The target was a bacterial protein containing HEAT repeats, which are pairs of helices that stack side by side into an elongated scaffold; the chain used may be only one domain of it.

Target sequence: MKGRKLKKNILELLNSDDLQESLDEICQLPARQAVNPLFSFFYSTNELIRWRAITAMGAVVSGLADQDMESARVVMRRLIWNLNDESGGIGWGSPEAMGEIMARHFRLAEEYAFLLESYVNEQGNYIEHPILQRGVLWGLGRLAHSRPGLVNHAPPFLLPFMRSQDAIHRGLAVWTAGVLDRELTKPLLQYLSNDNAIIKIFIDMQFLEVTVGQLAREAISKL

The binder was a minibinder of 64 residues, and its starting form is given here.

Starting design: PVDLDDMEADDQFEFMEREDRMLVSWTFPGDRENFKALLKEEGGYTDRQADKVYRRFKYLLDNQ

Predicted complex (target, then binder):
């Protein structure tokens, strides 16, 4: 089957009404065949298709790792490579996909969690582009909610994002901080509890419109 | 210029694997100047950009 035809079939599945059913169908495809079409949807102008493609990539690559770990590592290195051109936009969806894959697969998380964490570390592999920073914070948060022990050095690195002028930065940093050690972040979580900025965030396979303050109060309630 | 959409679906991943082997071989055994020269000559990277790419992949390889 030509890649163009498979890409069209996957797009139809991503457009369906039931995302979980569509993920199950995509995961029945040969994983090595599904990867490249899914990469192409990270650049879709349709935001829902982009986020559904990121979710599907997590499921597909997690299954691929169970069958052939080295093939999954090839995908991980491609995601990392795509992030090296911060000015070109080819890194869109990459940090989110890293987080989704690692949230779904423990062995890949053990190997790569440190690198995703390093993208918020100013003394590490810090990502400077503000839009890519949103993706890094989401990917880190997705991983932290599944495997907080693998990103337990992250809390100090979240503080600048909790102070950011970008409300999406603040909300994602708060969402991430809520499942990690909060000794350093608690004062800012309390301050941000009154932050009325509205953001849209993709959680549990759907978009939610919430305030930064709502996320901060939820983070505090988990103490 | 390769159009991945015109490949058979099986061949797209094999093409990506070939590119991955080139990337890994360029960073191992950690020859920084040779890796950077390849990026500058083949990809049009500045010296600073090439160094950043090298450090990210060297960091990954040293921690596997």
């Amino acid at each position: 089957m030509k890649g163009r035809k498979l890409k069209k079939n996957i797009l139809e599945l991503l457009n369906s009404d039931d995302l979980q059913e569509s993920l199950d169908e995509i995961c029945q495809l040969p994983a090595r065949q599904a990867v490249n079409p899914l990469f192409s949807f990270f650049y879709s102008t349709n935001e829902l298709i982009r986020w559904r493609a990121i979710t599907a990539m997590g499921a597909v690559v997690s299954g691929l790792a169970d069958q052939d770990m080295e093939s999954a590592r090839v995908v991980m290195r491609r995601l990392i490579w795509n992030l090296n051109d911060e000015s070109g936009g080819i890194g869109w969806g990459s940090p989110e996909a890293m987080g989704e894959i690692m949230a779904r697969h423990f062995r890949l998380a053990e190997e790569y969690a440190f690198l995703l964490e390093s993208y918020v570390n100013e003394q590490g592999n810090y990502i400077e582009h503000p839009i890519l920073q949103r993706g890094v914070l989401w990917g880190l948060g997705r991983l932290a909610h599944s495997r907080p022990g693998l990103v337990n050095h992250a809390p100090p690195f979240l503080l600048p994002f909790m102070r950011s002028q970008d409300a999406i930065h603040r909300g994602l940093a708060v969402w991430t901080a809520g499942v990690l050690d909060r000794e350093l972040t608690k004062p800012l979580l309390q301050y941000l509890s009154n932050d009325n900025a509205i953001i849209k965030i993709f959680i549990d396979m759907q978009f939610l419109e919430v305030t930064v303050g709502q996320l901060a109060r939820e983070a505090i309630s988990k103490l | 210029p390769v159009d991945l959409d015109d490949m058979e679906a099986d061949d797209q991943f094999e093409f990506m694997e070939r590119e991955d082997r080139m990337l890994v071989s360029w960073t191992f055994p950690g020859d920084r100047e040779n890796f950077k020269a390849l990026l500058k000559e083949e990809g049009g990277y500045t010296d600073r950009q090439a160094d950043k790419v090298y450090r990210r992949f060297k960091y990954l390889l040293d921690n596997q």

The site on the target ran from its N-terminal tip across several neighbouring helices. At one end lay a basic patch, with K2, R4 and K7. Next came Q33, V35 and N36, then a ridge formed by V74, V75, R77, R78 and W81. Beyond an acidic loop at D85 and E86, the far end offered Y112, F114, L115 and Y119. The binder met the tip with an acidic loop, the middle with its helix 1, and the far end with its helix 3. Neither the structures nor the binding outcomes described here were measured: all came from a structure prediction model.

The first round paired D5M with E8R, two swaps in the binder's N-terminal loop. Once they were made, the interaction with the target was predicted to be severely undermined, and the starting design remained the working design. D5 had formed salt bridges with the target's R4 and K7, and E8 one with K2. No trustworthy pose emerged for the variant, so its new contacts are unknown, but replacing two acids with a neutral and a basic residue beside a basic patch probably cost favorable charge pairing.

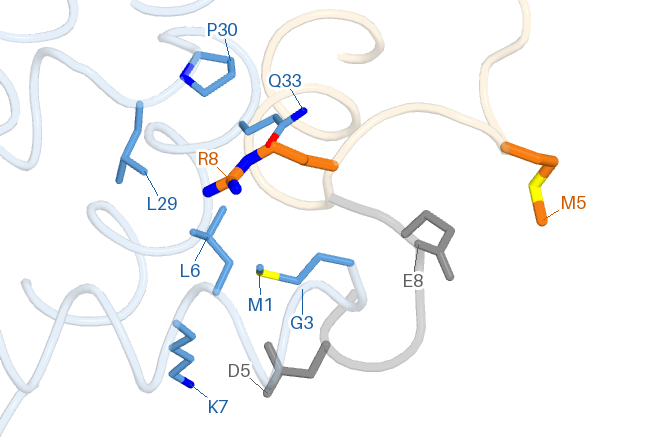
Close-up of D5M and E8R laid onto the earlier design's pose, near target residues M1, K7 and Q33, with old side chains gray, new ones orange and the target's residues blue. In every panel, a dashed line is a polar contact in that particular model; some don't hold up in repeat predictions, and the text doesn't count them.

The next round tested D6E, in the same loop. Against the working design, the variant was predicted to tie on affinity, and the swap was not carried forward. E6 kept the salt bridge with the target's R4, and its backbone still hydrogen-bonded to K2. The binder's D3 lost its own bridge to R4, apparently at little cost. The likely reason is that glutamate carries the same charge as aspartate.

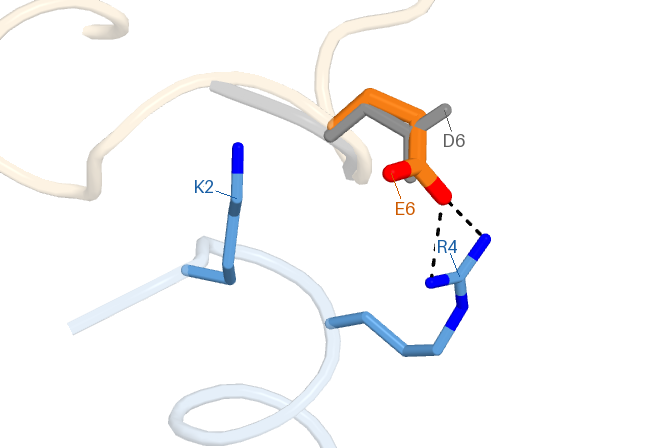
Close-up of D6E beside target residues K2 and R4.

R56Q followed, in the middle of helix 3. Binding of this binder to the target, given R56Q, was predicted to rise by a large margin, and the swap entered the working design. R56 had bridged to the target's E86 and hydrogen-bonded to N84 and to the backbone of L83. Q56 gave up the bridge, kept N84, and added a hydrogen bond to Y119 and packing against L115 and Y119. An uncharged polar side chain may simply suit this mixed polar and greasy pocket better than a full charge.

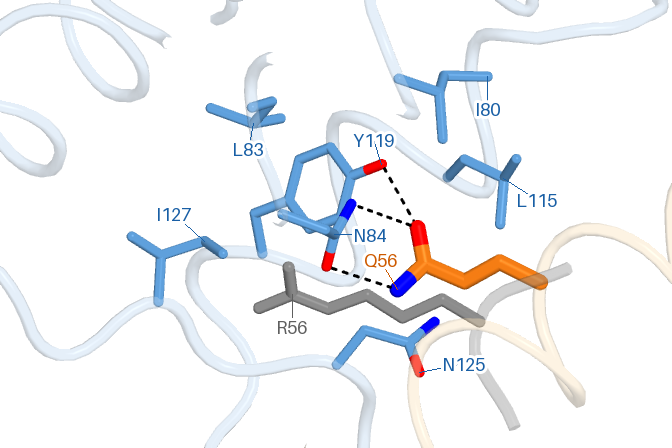
Close-up of R56Q with target residues N84, L115, Y119 and N125.

The following round joined F15M, in helix 1, to Q49E, near the start of helix 3. On this prediction, the pair would make binding stronger, and both swaps were carried forward. Neither F15 nor M15 touched the target steadily. Q49 had only grazed the target's E86, whereas the side chain of E49 hydrogen-bonded to that residue's backbone, despite lying close to the like charges of D85 and E86. The new hydrogen bond may have helped, but the contacts do not settle how the gain divides between the two swaps.

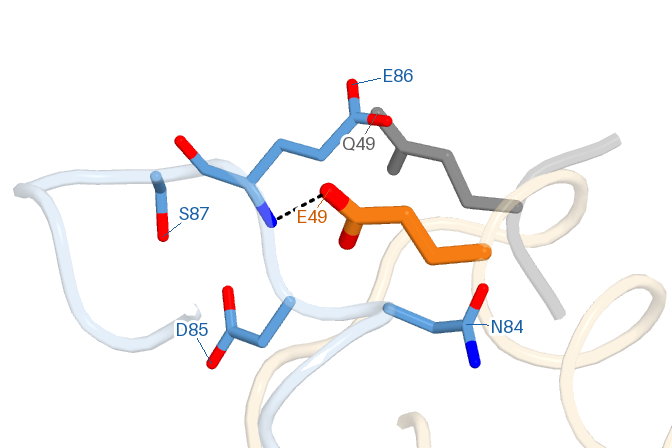
Close-up of Q49E, the old binder laid onto the new pose, with target residues N84, D85, E86 and S87.

M16Q and E19D were then made together, both on helix 1. The complex between the target and this variant was predicted to bind less tightly than the working design, which stayed as it was. M16 had packed on the target's V74 and R78; Q16 instead hydrogen-bonded to N36. D19 still packed on W81 but lost the salt bridge that E19 had made with R78. Trading a greasy side chain for a polar one beside V74 is a plausible cause, though the two swaps were not separated.

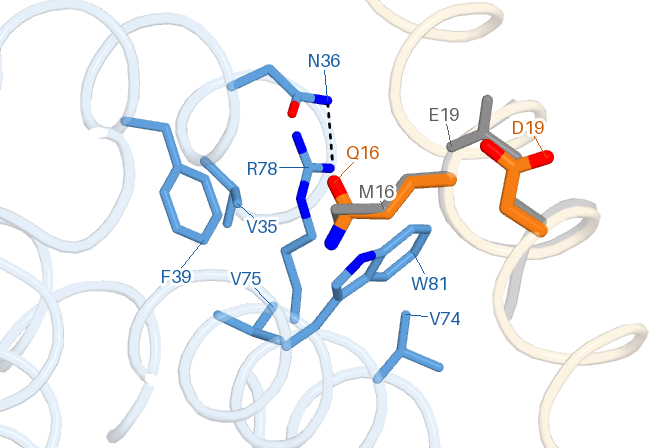
Close-up of M16Q and E19D with target residues N36, V74, R78 and W81.

Y54W and R55Q came next, neighbours on helix 3. Binding affinity following this pair was predicted to turn out lower, and neither swap was kept. None of the four side chains, old or new, had a steady contact with the target, so the interface does not explain the loss.

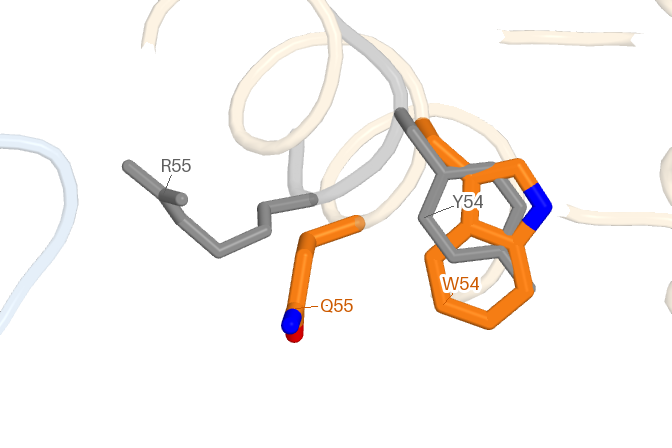
Close-up of Y54W and R55Q, with no target residue close enough to be drawn.

The next round combined E19W with W26L, both in helix 1. Once they were made, the interaction with the target was predicted to be preserved much as in the working design, which was left unchanged. W19 lost the salt bridge with the target's R78 but still packed on W81, and position 26 had no steady contact before or after. Aromatic contact with W81 may have made up for the missing charge pair.

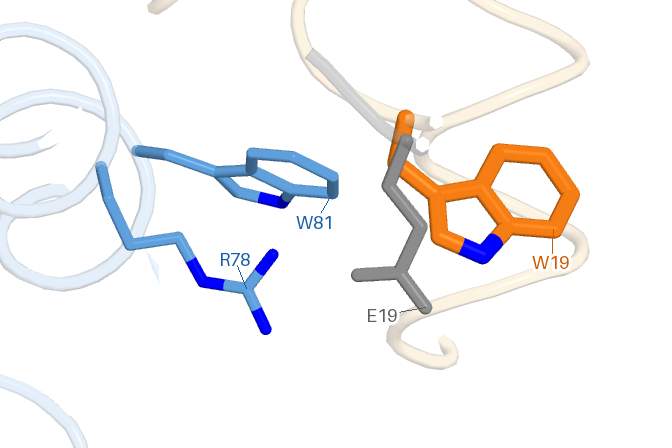
Close-up of E19W with target residues R78 and W81.

L39M altered helix 2, where L39 packed on the target's W81. Against the working design, the variant was predicted to tie on affinity, and L39 was retained. M39 scarcely reached W81, and the binder's Y45 lost its hydrogen bond to that residue's backbone. Elsewhere, the binder's R48 gained a salt bridge with E86, which may have offset those losses.

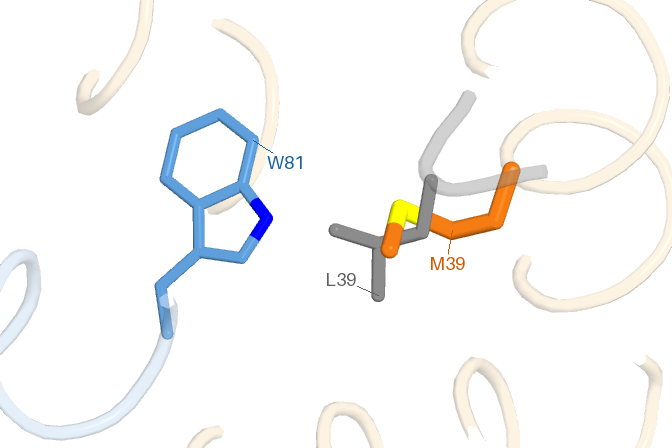
Close-up of L39M, the old binder laid onto the new pose, with target residue W81.

D10K, in helix 1, was then paired with Y45M, in the loop before helix 3. Binding of this binder to the target, given both swaps, was predicted to drop sharply, and the working design stood. D10 had hydrogen-bonded to the target's Q33, while Y45 had packed on W81 and D85 and hydrogen-bonded to the backbone of W81. The variant's pose was too uncertain to read. Methionine has no hydroxyl and no aromatic ring, so Y45M could have cost both kinds of contact, but this round alone could not assign the blame.

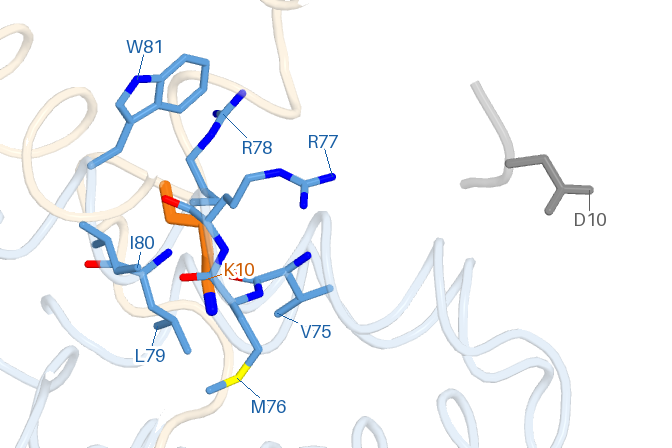
Close-up of D10K laid onto the earlier design's pose, with target residues R77, R78 and W81.

D10K returned in the next round, this time with E19W. On this prediction, the pair would make binding no different, and the working design was not altered. K10 lost the hydrogen bond to the target's Q33 but still packed on it, and W19 again kept W81 without the bridge to R78. Since D10K was tolerated here, suspicion for the previous round shifts toward Y45M, or toward the two swaps acting together.

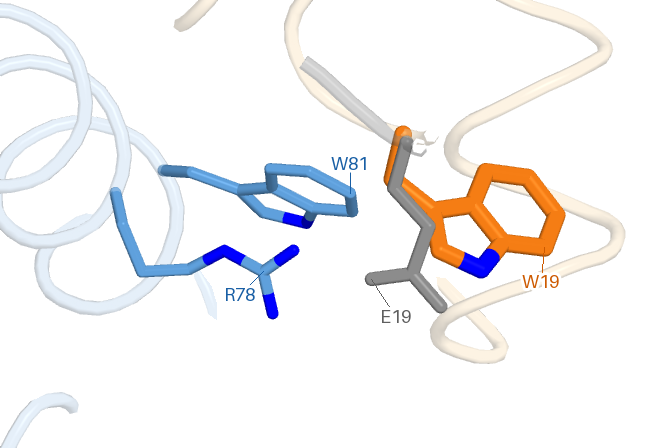
Close-up of E19W, from the variant that also carried D10K, with target residues R78 and W81.

V53W and L60E were both placed on helix 3. The complex between the target and this variant was predicted to bind far less tightly than the working design, and both swaps were dropped. W53 still packed on the target's W81 and added I80, but lost N84. L60 had packed on Y112, F114 and L115, of which E60 kept only F114. A charged side chain on such a greasy surface is the likelier fault, though the larger W53 cannot be cleared.

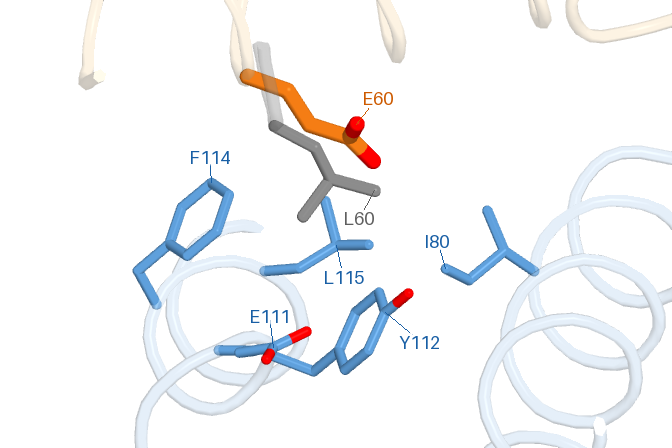
Close-up of L60E with target residues Y112, F114 and L115.

A9V, at the start of helix 1, was made alongside E19W. Binding affinity following the pair was predicted to turn out essentially unchanged, and the working design kept A9 and E19. V9 held the backbone hydrogen bond to the target's M1 and the packing on Q33, and its extra bulk also reached M1 and L6. That added contact brought no predicted gain.

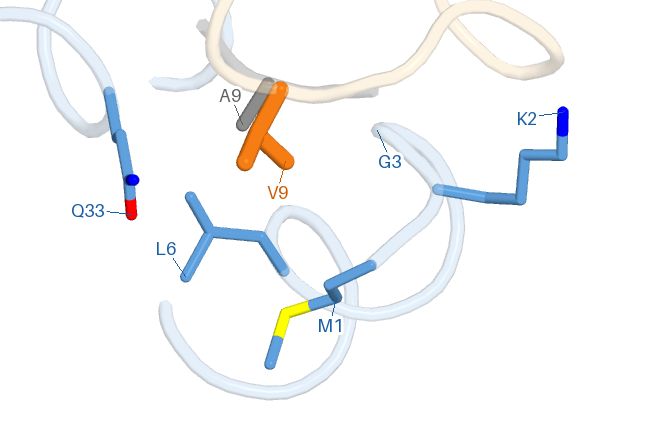
Close-up of A9V with target residues M1, L6 and Q33.

L60I then tested position 60 by itself. Once it was made, the interaction with the target was predicted to be undermined, and L60 stayed in the working design. I60 still packed on the target's Y112 and L115 but lost F114, and the binder's Y45 shifted its contacts from W81 toward E86. The two side chains are equally greasy, so the difference probably lies in shape.

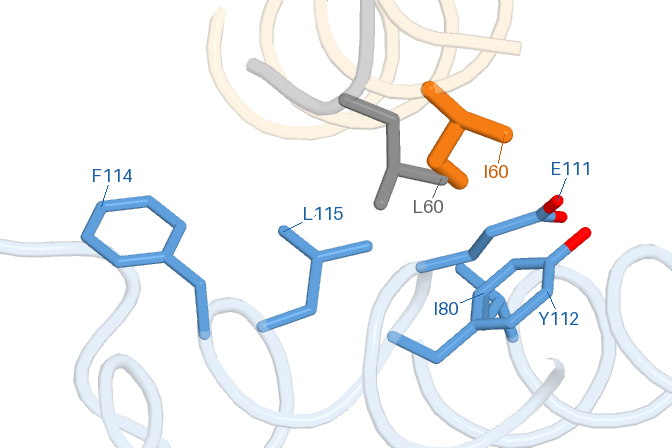
Close-up of L60I with target residues Y112, F114 and L115.

F13L, in helix 1, was joined with Q56I, in helix 3. Against the working design, the variant was predicted to lose heavily on affinity, and neither swap was adopted. F13 had packed on the target's R32, V35, L64, S71 and V75; L13 kept only R32. I56 lost the hydrogen bonds to N84 and Y119, which its side chain cannot form. Either loss could matter, and the round does not separate them.

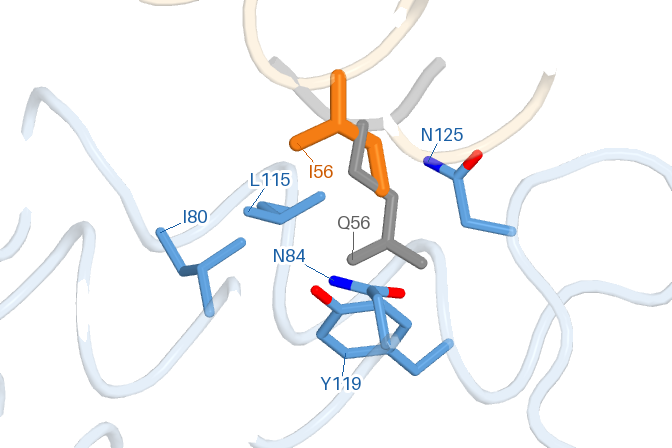
Close-up of Q56I with target residues N84, L115, Y119 and N125.

D6F, in the N-terminal loop, was paired with E19D, in helix 1. Binding of this binder to the target, given both swaps, was predicted to drop sharply, and the working design was unaffected. F6 packed on the target's R4 but could not form the salt bridge D6 had made, while D19 kept both the bridge to R78 and the packing on W81. The lost negative charge at position 6 is therefore the likelier cause.

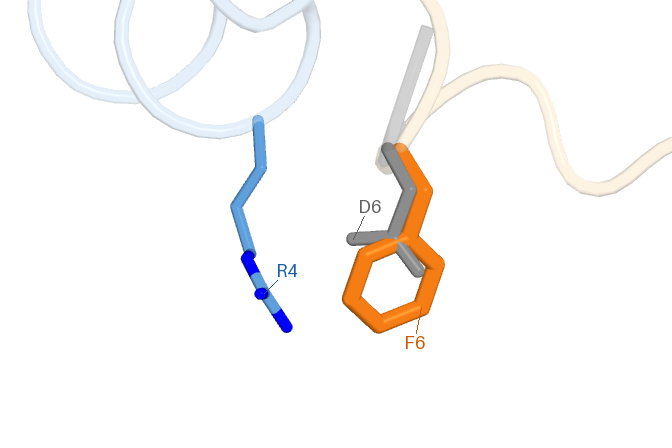
Close-up of D6F beside target residue R4.

E19W was finally made alone. On this prediction, the swap would make binding no different, and E19 was kept. W19 again gave up the salt bridge with the target's R78 and held on to W81, which fits the idea that packing there can stand in for the charge pair.

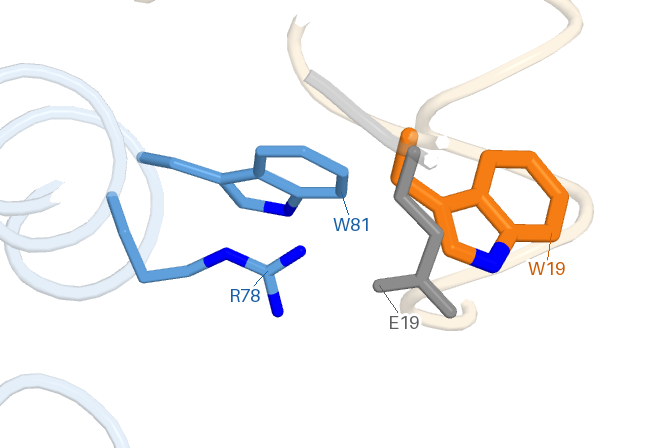
Close-up of E19W, made as a single swap, with target residues R78 and W81.

The best design overall was therefore the starting one with R56Q, F15M and Q49E, and its binding was predicted to be far stronger than the starting design's.

Final design: PVDLDDMEADDQFEMMEREDRMLVSWTFPGDRENFKALLKEEGGYTDREADKVYRQFKYLLDNQ

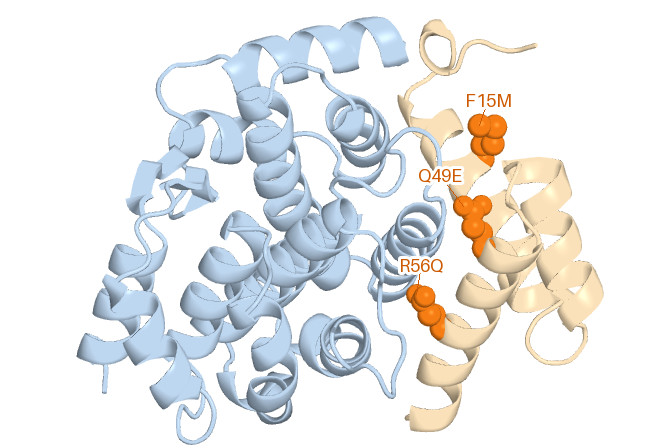
The whole final complex, with the target pale blue, the binder pale orange and the side chains that differ from the start shown as orange spheres.

Taken together, the predictions favored a binder that matched each stretch of this target with its own chemistry. Facing the basic tip, the N-terminal loop wanted acids: aspartate or glutamate served at position 6, and the variants that removed acids at 5 and 8, or at 6, fared badly, though always in pairs. Along helix 1, F13 and M16 filled the greasy middle of the site, and the smaller or more polar replacements tried there came in losing pairs. Position 19 was forgiving, accepting glutamate or tryptophan over the target's W81, and position 39 accepted leucine or methionine. Y45 appeared worth keeping, on the evidence of one paired test. On helix 3, glutamine at 56 was clearly favored over arginine, and leucine at 60 over isoleucine, beside Y112, F114 and L115; a charge at 60 is best avoided. Glutamate at 49 arrived in an improved pair, so its own share remains open. Finally, Y54 and R55 are safer left alone, even though their contacts do not show why.